# Antibody Fv design against a phage protein

Target, a phage protein: MTSAIKISEKDKVFQIATEAGWVERTGMQVTIDEIGFAIYPERTLTQVFLHVNEISSGASLLNYPINLIDFLDVTTRNTAIEFYKDKVIPLIQKKIEANGLDKFRKEVEKAKSYMLEKYGERPKIKDFEEELK

Starting Fv, with the heavy and light chains each numbered sequentially: VH: EVQLVESGGGLVQPGGSLRLSCAASGFFSLNSKITWVRQAPGKGLEWIGYIGVMLPETYYASWAKSRSTISRDTSKNTVYLQMGSLRAEDMAVYYCARYSSERIYALDAWGQGTTVTVSS VL: AIRMTQSPSSFSASTGDRVTITCQASESISSLLSWYQQKPGKAPKLLIYYAADLQSGVPSRFSGSGSGTDFTLTISSLQPEDFATYYCAQVYDIEILRAVFGGGTKVEIK

Backbone model:
């Protein structure tokens, strides 16, 4: 059965590895089998995506397109959590299962080492704080 | 600047094989998916397959699956396409392209292509 | 698998003409459609993503519209550099990013 799934109580400011180096993104932490994942949205004029990155490496794992009609139903933290549980988290679990947990962890460590070599140490992940700016 | 450069094309015999390289610069293959696309003379674009980002998972078009291997050498920032059992219909320009890191489902950078000719 | 039907396959036009190219998916792909321009001997170049969003550096005479199954690329006033072949493509399968291209539309000088 039974991956332990933990969803953070508060949003966090993650560090995502990009070709420009480490970049901050705000989103929700989901922990599956003791592996941390950041789920964060991106909006364009016509499309909304949910991006999933593995937290320790900042590397991209998958990207989930949400059509605008479905996005109208994802308006609160609770509705976002339910959407993640229904549509996103199963895809993460499928990738873990397809590779096997031991191999998945090895790929995480390879990605961490690569990102450290290319971009330096990942900055600290912090709790999201509301600010007037 | 983002750049993709294919190499390894040339003349091959029917039943032979090809091994193409896609050297990436200005981005890392662990940050953006790289795909192979081909174009036969006078024909349209045909997707072949790609390799994933963090996970080196490979996916292929059904026609390519049994005779193609896509792989990556992260230290060289290079993706490879190996295809065996070549036939006349495999004569094409072979491109690599990347799925955008910001526009995930668009191919925002393409290499110049490398030509594979299959002699009869 | 989803098929992309692109029309017309070719046509002749003059500089200054308004040009419309259509692309139809065999099933709904939401707005996950992109348009590419290819000149002879060159690689394709991204023009439009997500059906209607203009790629950086692409002239504003290019526009896209549509959602679901029916999509249109419009060039409001054709310029000499716009004589090329145009392709639509979609990538809708979240688990496997299969790109499916239309057959292309060649825009020729009259």
């Amino acid at each position: 059965m039974t991956s332990a799934i933990k969803i953070s109580e508060k949003d966090k400011v993650f560090q995502i590895a990009t070709e420009a180096g480490w970049v901050e993104r705000t989103g929700m932490q989901v922990t599956i089998d003791e592996i941390g994942f950041a789920i964060y949205p991106e909006r364009t004029l016509t499309q909304v995506f949910l991006h999933v990155n593995e937290i320790s490496s900042g590397a991209s794992l998958l990207n989930y397109p949400i059509n605008l009609i479905d996005f109208l139903d994802v308006t609160t933290r609770n509705t976002a959590i339910e959407f993640y549980k229904d549509k996103v988290i199963p895809l993460i679990q499928k990738k873990i299962e397809a590779n096997g947990l031991d191999k998945f962890r090895k790929e995480v460590e390879k990605a961490k080492s690569y990102m450290l070599e290319k971009y330096g140490e990942r900055p600290k992940i912090k709790d999201f704080e509301e600010e007037l700016k | 600047e983002v750049q993709l450069v294919e190499s390894g094309g040339g003349l091959v015999q029917p039943g032979g094989s090809l091994r193409l390289s896609c050297a990436a610069s200005g981005f890392f293959s662990l940050n953006s998916k790289i795909t192979w696309v081909r174009q036969a003379p006078g024909k349209g674009l045909e997707w072949i397959g790609y390799i994933g980002v963090m996970l080196p998972e490979t996916y292929y078009a059904s026609w390519a699956k049994s005779r193609s291997t896509i792989s990556r050498d992260t230290s060289k920032n290079t993706v490879y396409l190996q295809m065996g059992s070549l036939r006349a219909e495999d004569m094409a320009v072979y491109y690599c392209a990347r799925y955008s890191s910001e526009r995930i489902y668009a191919l925002d950078a393409w290499g110049q292509g490398t030509t594979v000719t299959v002699s009869s | 698998a989803i098929r992309m039907t692109q029309s017309p396959s070719s046509f002749s036009a003059s500089t200054g003409d308004r040009v419309t190219i259509t692309c139809q998916a065999s099933e709904s792909i939401s707005s996950l459609l992109s348009w590419y321009q290819q000149k002879p001997g060159k690689a394709p170049k991204l023009l439009i993503y997500y059906a209607a969003d203009l790629q950086s550096g692409v002239p504003s005479r290019f526009s896209g519209s549509g959602s679901g199954t029916d999509f249109t690329l419009t060039i409001s006033s054709l310029q000499p550099e716009d004589f090329a072949t145009y392709y639509c493509a979609q990538v809708y399968d979240i688990e496997i990013l299969r790109a499916v291209f239309g057959g292309g539309t060649k825009v020729e000088i009259k």

All structures and binding effects below are computed predictions, not experimental measurements.

## Mutant 1

Heavy Val53 to Arg, heavy Ile104 to Tyr, light Ser31 to Val and light Arg98 to Pro were together predicted to weaken binding. In CDR-H3, heavy Tyr104 kept isoleucine's packing against target His51 and Asn63, reached Phe49 and hydrogen bonded to His51. Heavy Arg53 merely touched target Ser60 as valine had, and neither new light residue made a lasting contact. The salt bridge from heavy Arg98 to target Glu19 disappeared, so losses elsewhere may have outweighed the local gain. The starting design remained the current lead.

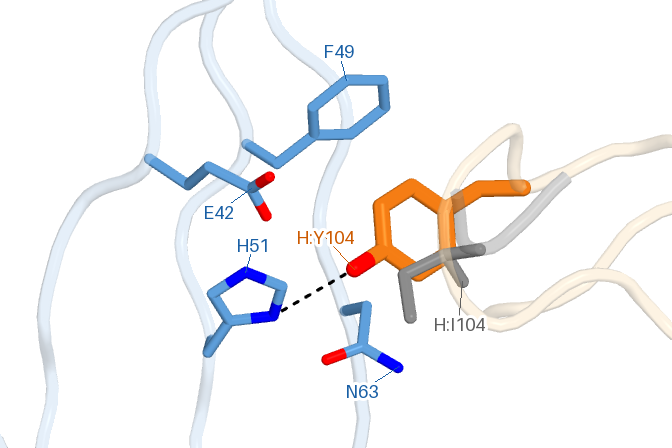
Heavy Ile104 to Tyr near target Phe49, His51 and Asn63, with the old side chain gray, the new one orange and target residues blue. Only one of the repeated predictions is pictured each time, with dashes for its possible hydrogen bonds; some don't hold up in repeat predictions, and the text doesn't count them.

## Mutant 2

The combination of heavy Pro56 to Asp, heavy Tyr105 to Phe, heavy Ala106 to Val and light Leu97 to Pro was predicted to be harmful and was dropped. Heavy Phe105 still lay against target Phe49 and Pro65, but lacked tyrosine's hydrogen bond to the backbone of Asn63, a plausible cost of removing the hydroxyl. Heavy Asp56 gave up proline's contact with target Glu107. The other two positions had no stable target contact before or after.

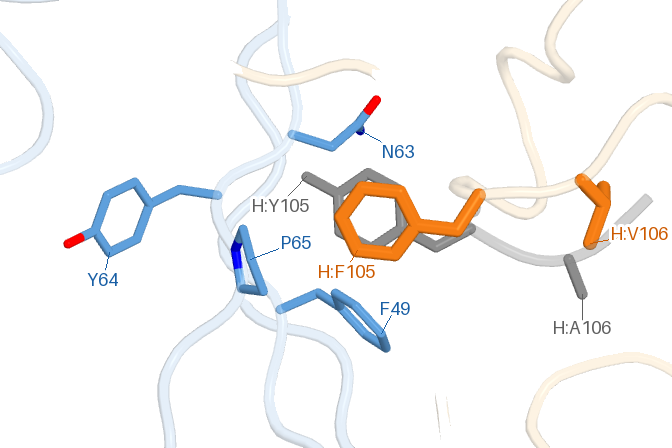
Heavy Tyr105 to Phe and Ala106 to Val, with target Phe49, Asn63, Tyr64 and Pro65.

## Mutant 3

This mutant carried heavy Phe28 to Leu, Ser101 to Asn, Ile104 to Tyr and Tyr105 to Val, and was predicted to bind more weakly. Heavy Val105 lost all of tyrosine's contacts, presumably being too short. Heavy Tyr104 took over the packing on target Phe49 and Pro65, and heavy Asn101 touched target Asn63, but neither restored the backbone hydrogen bond. In CDR-H1, heavy Leu28 stayed on target Tyr114 and Tyr119 while trading Lys118 for Thr18 and Met115. The lead was unchanged.

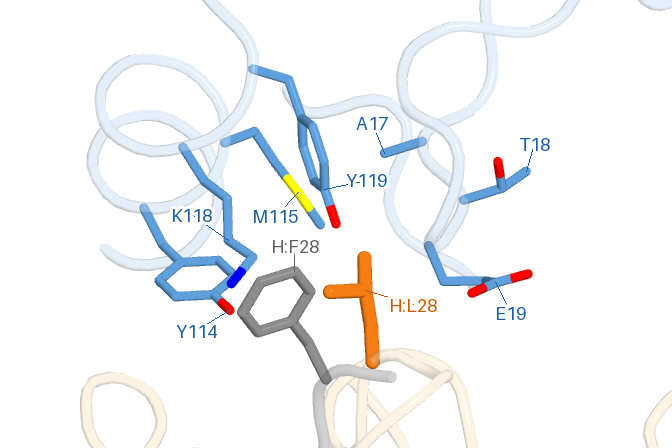
Heavy Phe28 to Leu, with target Thr18, Tyr114, Met115, Lys118 and Tyr119.

## Mutant 4

Heavy Asn31 to His, Met54 to Leu, Pro56 to Asn and Tyr59 to Glu were predicted to be harmful as a set, and were discarded. In CDR-H2, heavy Leu54 preserved methionine's packing on target Glu54, Ala59, Phe104 and Val108. Heavy Asn56 hydrogen bonded to target Glu107, heavy His31 touched target Ala17, and heavy Glu59 made no lasting contact. Heavy Leu55 left target Glu107 and heavy Glu57 lost its hydrogen bond to target Asn99, but these small changes did not clearly explain the result.

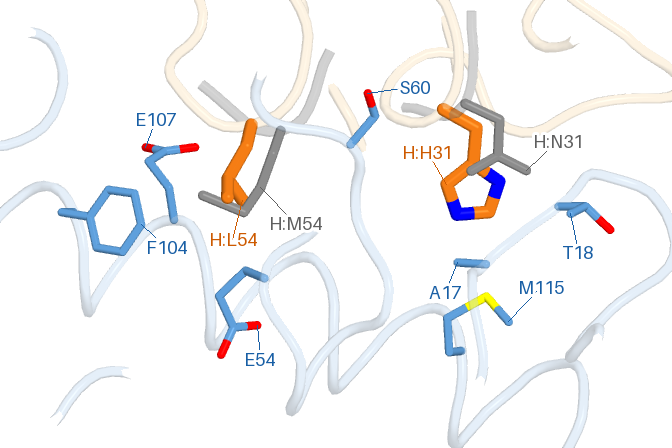
Heavy Met54 to Leu and Asn31 to His, with target Ala17, Glu54, Phe104 and Glu107.

## Mutant 5

Heavy Leu30 to Met, heavy Leu55 to Val, heavy Tyr105 to Trp and light Tyr50 to Met were predicted to weaken binding greatly, leaving the lead in place. Heavy Leu55 had packed among target Leu61, Lys95, Phe104 and Glu107, whereas the shorter valine reached only Asn99 and Phe104. Heavy Trp105 lost target Phe49, Pro65 and the hydrogen bond to Asn63. Light Met50 retained only target Gln47, and heavy Met30 moved from target Tyr114 to Ala111. Packing thinned at several sites, so no single replacement could be blamed.

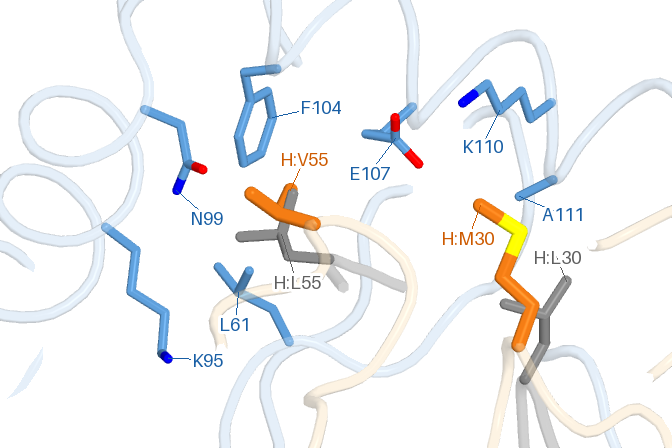
Heavy Leu55 to Val and Leu30 to Met, with target Leu61, Lys95, Phe104, Glu107 and Ala111.

## Mutant 6

With heavy Leu30 to Arg, heavy Leu55 to Asn, heavy Tyr59 to Trp and light Tyr50 to His, the design was predicted to bind far more weakly and was set aside. Heavy Arg30 gained a salt bridge to target Glu107, and heavy Asn55 hydrogen bonded to the backbone of target Lys95. However, this put a polar amide against target Phe104, probably a poor substitute for leucine, and neighbouring heavy Met54 lost target Glu54 and Ala59. Light His50 kept most of tyrosine's contacts, while heavy Trp59 found none.

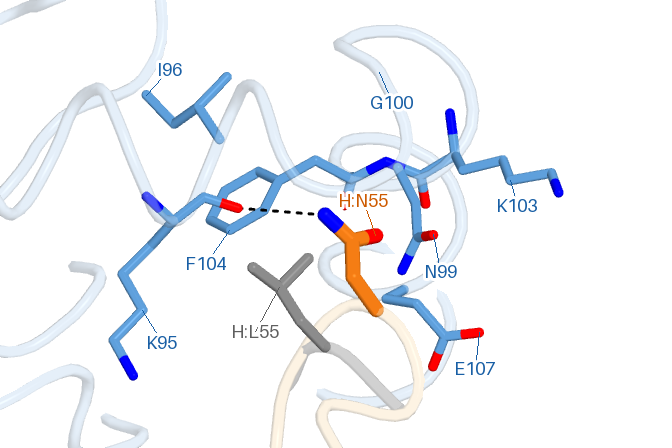
Heavy Leu55 to Asn near target Lys95, Asn99 and Phe104, with the old binder overlaid on the new pose.

## Mutant 7

On its own, heavy Phe28 to Glu was predicted to be helpful, and this mutant became the current lead. Phenylalanine had simply packed against target Tyr114, Lys118 and Tyr119. Glutamate hydrogen bonded to both tyrosines, formed a salt bridge with Lys118 and touched Met115. A carboxylate seemed well suited to this cluster of hydroxyls and positive charge. Heavy Met54 also gained a main-chain hydrogen bond with target Ser60, although heavy Tyr105 lost its bond to target Asn63.

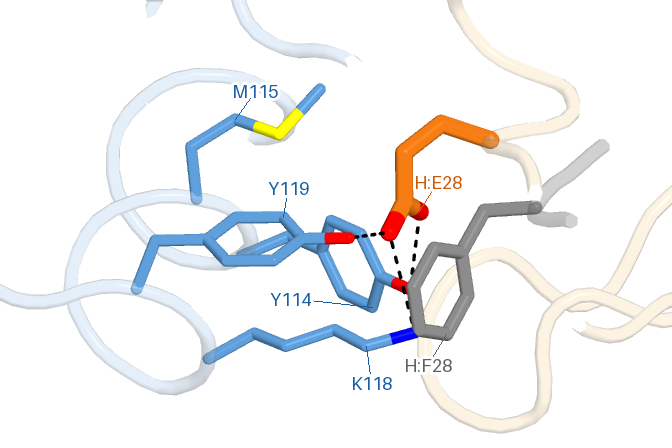
Heavy Phe28 to Glu, with target Tyr114, Met115, Lys118 and Tyr119.

## Mutant 8

Heavy Leu30 to Phe, Met54 to Leu, Pro56 to Asp and Ile104 to Tyr were predicted to be very harmful, so the lead stayed. The complex could not be modelled reliably, leaving no new contacts to interpret. In the lead, heavy Leu30 had rested against target Ala111, Tyr114 and Met115, and heavy Ile104 against target Phe49 and Asn63. Larger rings may have crowded these sites, but that remained a guess.

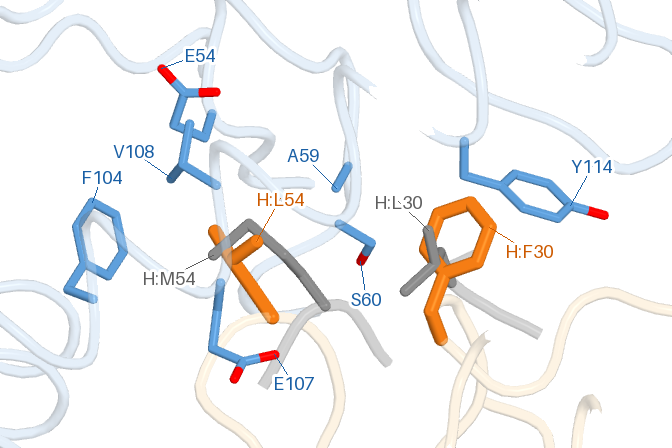
Heavy Met54 to Leu and Leu30 to Phe, with target Ala59, Ser60, Phe104, Val108 and Tyr114.

## Mutant 9

Heavy Glu28 to Phe, heavy Met54 to Gln, heavy Ile104 to Pro and light Asp53 to Glu were predicted to strengthen binding, and all passed into the new lead. The pose shifted. Light Glu53 in CDR-L2, longer than the aspartate that had made no stable contact, packed on target loop residue Leu45 and hydrogen bonded to its backbone. Heavy Pro104 kept target Phe49 and Asn63, and heavy Phe27 packed along target Ala17 to Glu19.

Against this, restoring heavy Phe28 removed glutamate's whole network, heavy Gln54 touched only target Glu107, and heavy Leu30 left the target helix. The contacts explained the improvement only in part.

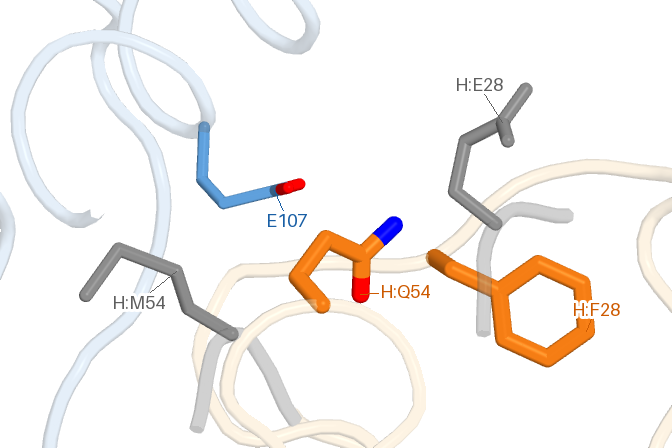
Heavy Met54 to Gln and Glu28 to Phe, with target Glu107 and the old binder overlaid on the new pose.

## Mutant 10

The single replacement heavy Pro56 to Asp was predicted to be harmless but brought no clear gain, and was not kept. In the shifted pose, proline had packed on target Lys103. Aspartate added a salt bridge to that lysine and a hydrogen bond from its own backbone to target Asn99. Exposed salt bridges often contribute little because water competes for both charges, and heavy Phe27 also lost its packing on target Ala17 to Glu19.

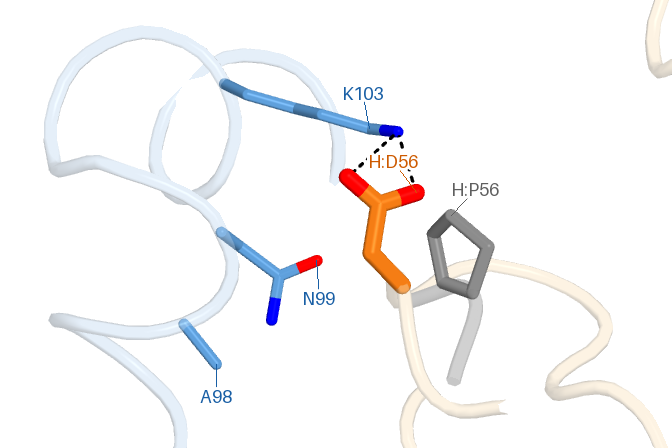
Heavy Pro56 to Asp, with target Ala98, Asn99 and Lys103.

## Mutant 11

Light Ile94 to Val, in CDR-L3, was predicted to be neutral and left the lead unchanged. Valine kept isoleucine's packing on target Tyr64 and Pro65 and also touched Leu91. This hydrophobic patch apparently accepted either branched side chain.

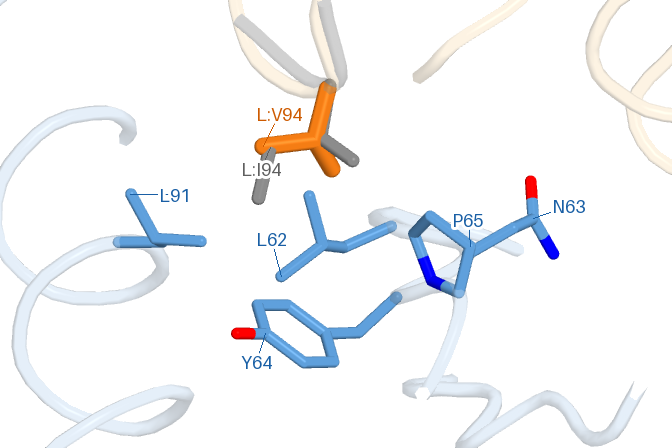
Light Ile94 to Val, with target Leu62, Tyr64, Pro65 and Leu91.

## Mutant 12

Together, heavy Gln54 to Phe, heavy Pro56 to Asp, light Ile94 to Val and light Glu95 to Leu were predicted to be helpful, and the mutant took over as lead. The pose moved again. Heavy Phe54 packed between target strand residue Ala59 and helix residues Glu107, Val108 and Ala111, a largely nonpolar site that glutamine had hardly used. Light Leu95 traded a salt bridge with target Lys94 for packing along Lys94 and Lys95, while keeping Leu91. Heavy Leu30 returned to the target helix.

Light Val94 also reached target Leu62, whereas heavy Asp56 sat near the like-charged target Glu107. Both had been neutral alone, suggesting that the gain came from heavy Phe54, light Leu95 or the combination.

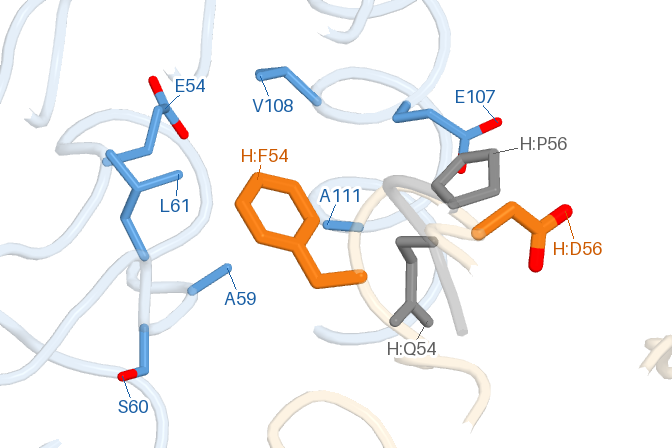
Heavy Gln54 to Phe and Pro56 to Asp, with target Ala59, Glu107, Val108 and Ala111.

## Mutant 13

Heavy Leu55 to Asp, heavy Ser101 to Asp, heavy Tyr105 to Gln and light Ser31 to Asp were predicted to weaken binding sharply and were not retained. The antibody adopted a different pose. Heavy Asp55 formed a salt bridge with target Lys95 but lost leucine's packing on Asn99, Phe104 and Glu107. Heavy Gln105 kept target Phe49 but lost Asn63, and heavy Asp101 only grazed the target. Light Asp31 hydrogen bonded along target Thr44 to Thr46, yet the new polar contacts apparently could not replace the lost packing.

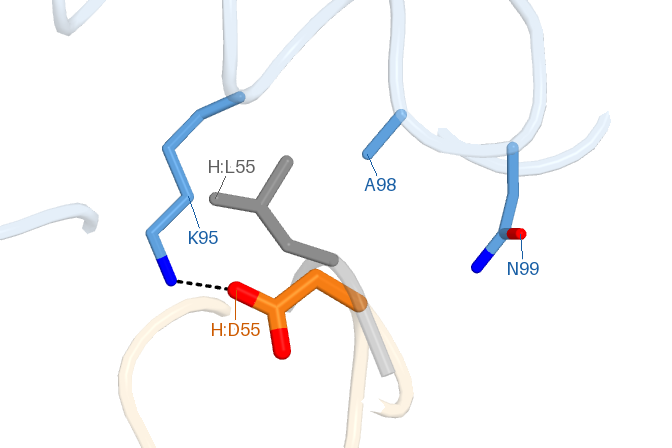
Heavy Leu55 to Asp near target Lys95, Ala98 and Asn99, with the old binder overlaid on the new pose.

## Mutant 14

Heavy Leu55 to Tyr, light Leu32 to Glu, light Glu53 to Gly and light Leu95 to Phe were predicted to be severely harmful, and the lead stood. No dependable binding mode emerged, so the cause was uncertain. Glycine removed the side chain with which light Glu53 had gripped target Thr44 to Thr46. Light Glu32 introduced a charge where leucine had packed on target Gln47, Phe49 and Pro65, and the two new rings may have been too bulky for sites that leucines had filled.

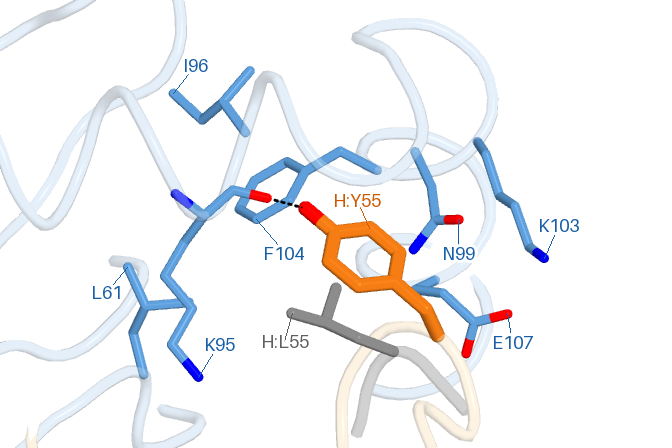
Heavy Leu55 to Tyr, with target Leu61, Lys95, Asn99, Phe104 and Glu107.

## Mutant 15

Heavy Phe28 to Tyr, heavy Glu57 to Asp, heavy Glu102 to Pro and light Tyr50 to Leu were predicted to be harmless overall, without displacing the lead. Heavy Pro102 removed a negative charge near target Glu19, packed on His51 and hydrogen bonded through its backbone to Asn63. Heavy Tyr28 settled on target Tyr114, and heavy Arg103 gained a salt bridge to target Glu42. Conversely, heavy Asp57 kept the salt bridge to target Lys95 but lost Asn99, and light Leu50 kept target Phe49 but lost the bond to Thr46. Gains and losses may have cancelled.

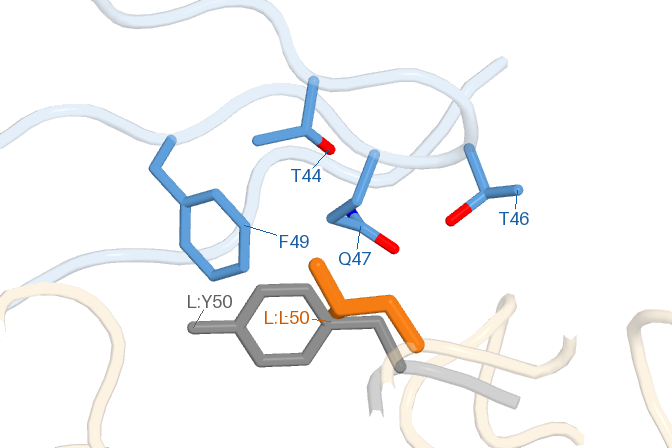
Light Tyr50 to Leu, with target Thr44, Thr46, Gln47 and Phe49.

## The final design

The best design was mutant 12: VH: EVQLVESGGGLVQPGGSLRLSCAASGFFSLNSKITWVRQAPGKGLEWIGYIGVFLDETYYASWAKSRSTISRDTSKNTVYLQMGSLRAEDMAVYYCARYSSERPYALDAWGQGTTVTVSS VL: AIRMTQSPSSFSASTGDRVTITCQASESISSLLSWYQQKPGKAPKLLIYYAAELQSGVPSRFSGSGSGTDFTLTISSLQPEDFATYYCAQVYDVLILRAVFGGGTKVEIK

It differed from the start at heavy Phe54, Asp56 and Pro104 and light Glu53, Val94 and Leu95. It was predicted to bind far more strongly than the starting Fv, with a confidently modelled interface.

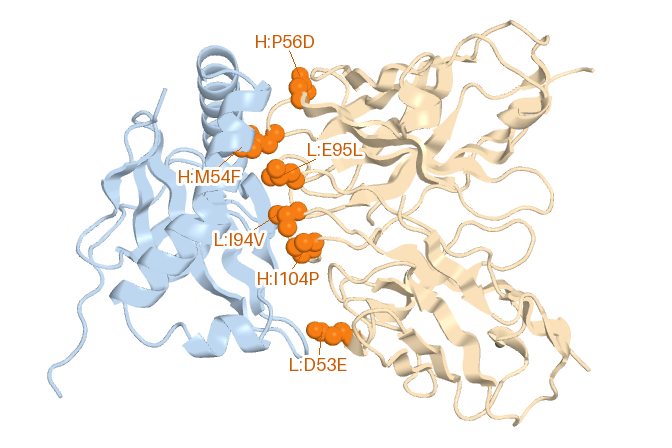
The final complex, with the target pale blue, the binder pale orange and side chains that differ from the start as orange spheres.

## What the predictions favored

The predictions favored nonpolar packing along the target helices: heavy Leu30 on target Ala111, Tyr114 and Met115, heavy Phe54 between target Ala59 and Val108, and heavy Leu55 on target Phe104. On the light chain they favored Leu32 on target Phe49 and Pro65, Val or Ile at 94 on target Tyr64, and Leu95 on target Leu91.

Polar groups fitted where they had defined partners. Heavy Tyr105 combined packing on target Phe49 with a hydrogen bond to the Asn63 backbone, heavy Glu57 paired with target Lys95 and Asn99, and light Glu53 held the target loop from Thr44 to Thr46. Heavy Glu28 helped in the earlier pose but proved dispensable after the shift.

The changes to avoid were replacements of heavy Leu30, Leu55 or Tyr105, and tyrosine at heavy 104. Every mutant carrying one was predicted to bind more weakly, although none was tested alone. New salt bridges and hydrogen bonds were generally disfavored when they came at the expense of the packing around target Phe104 and Phe49.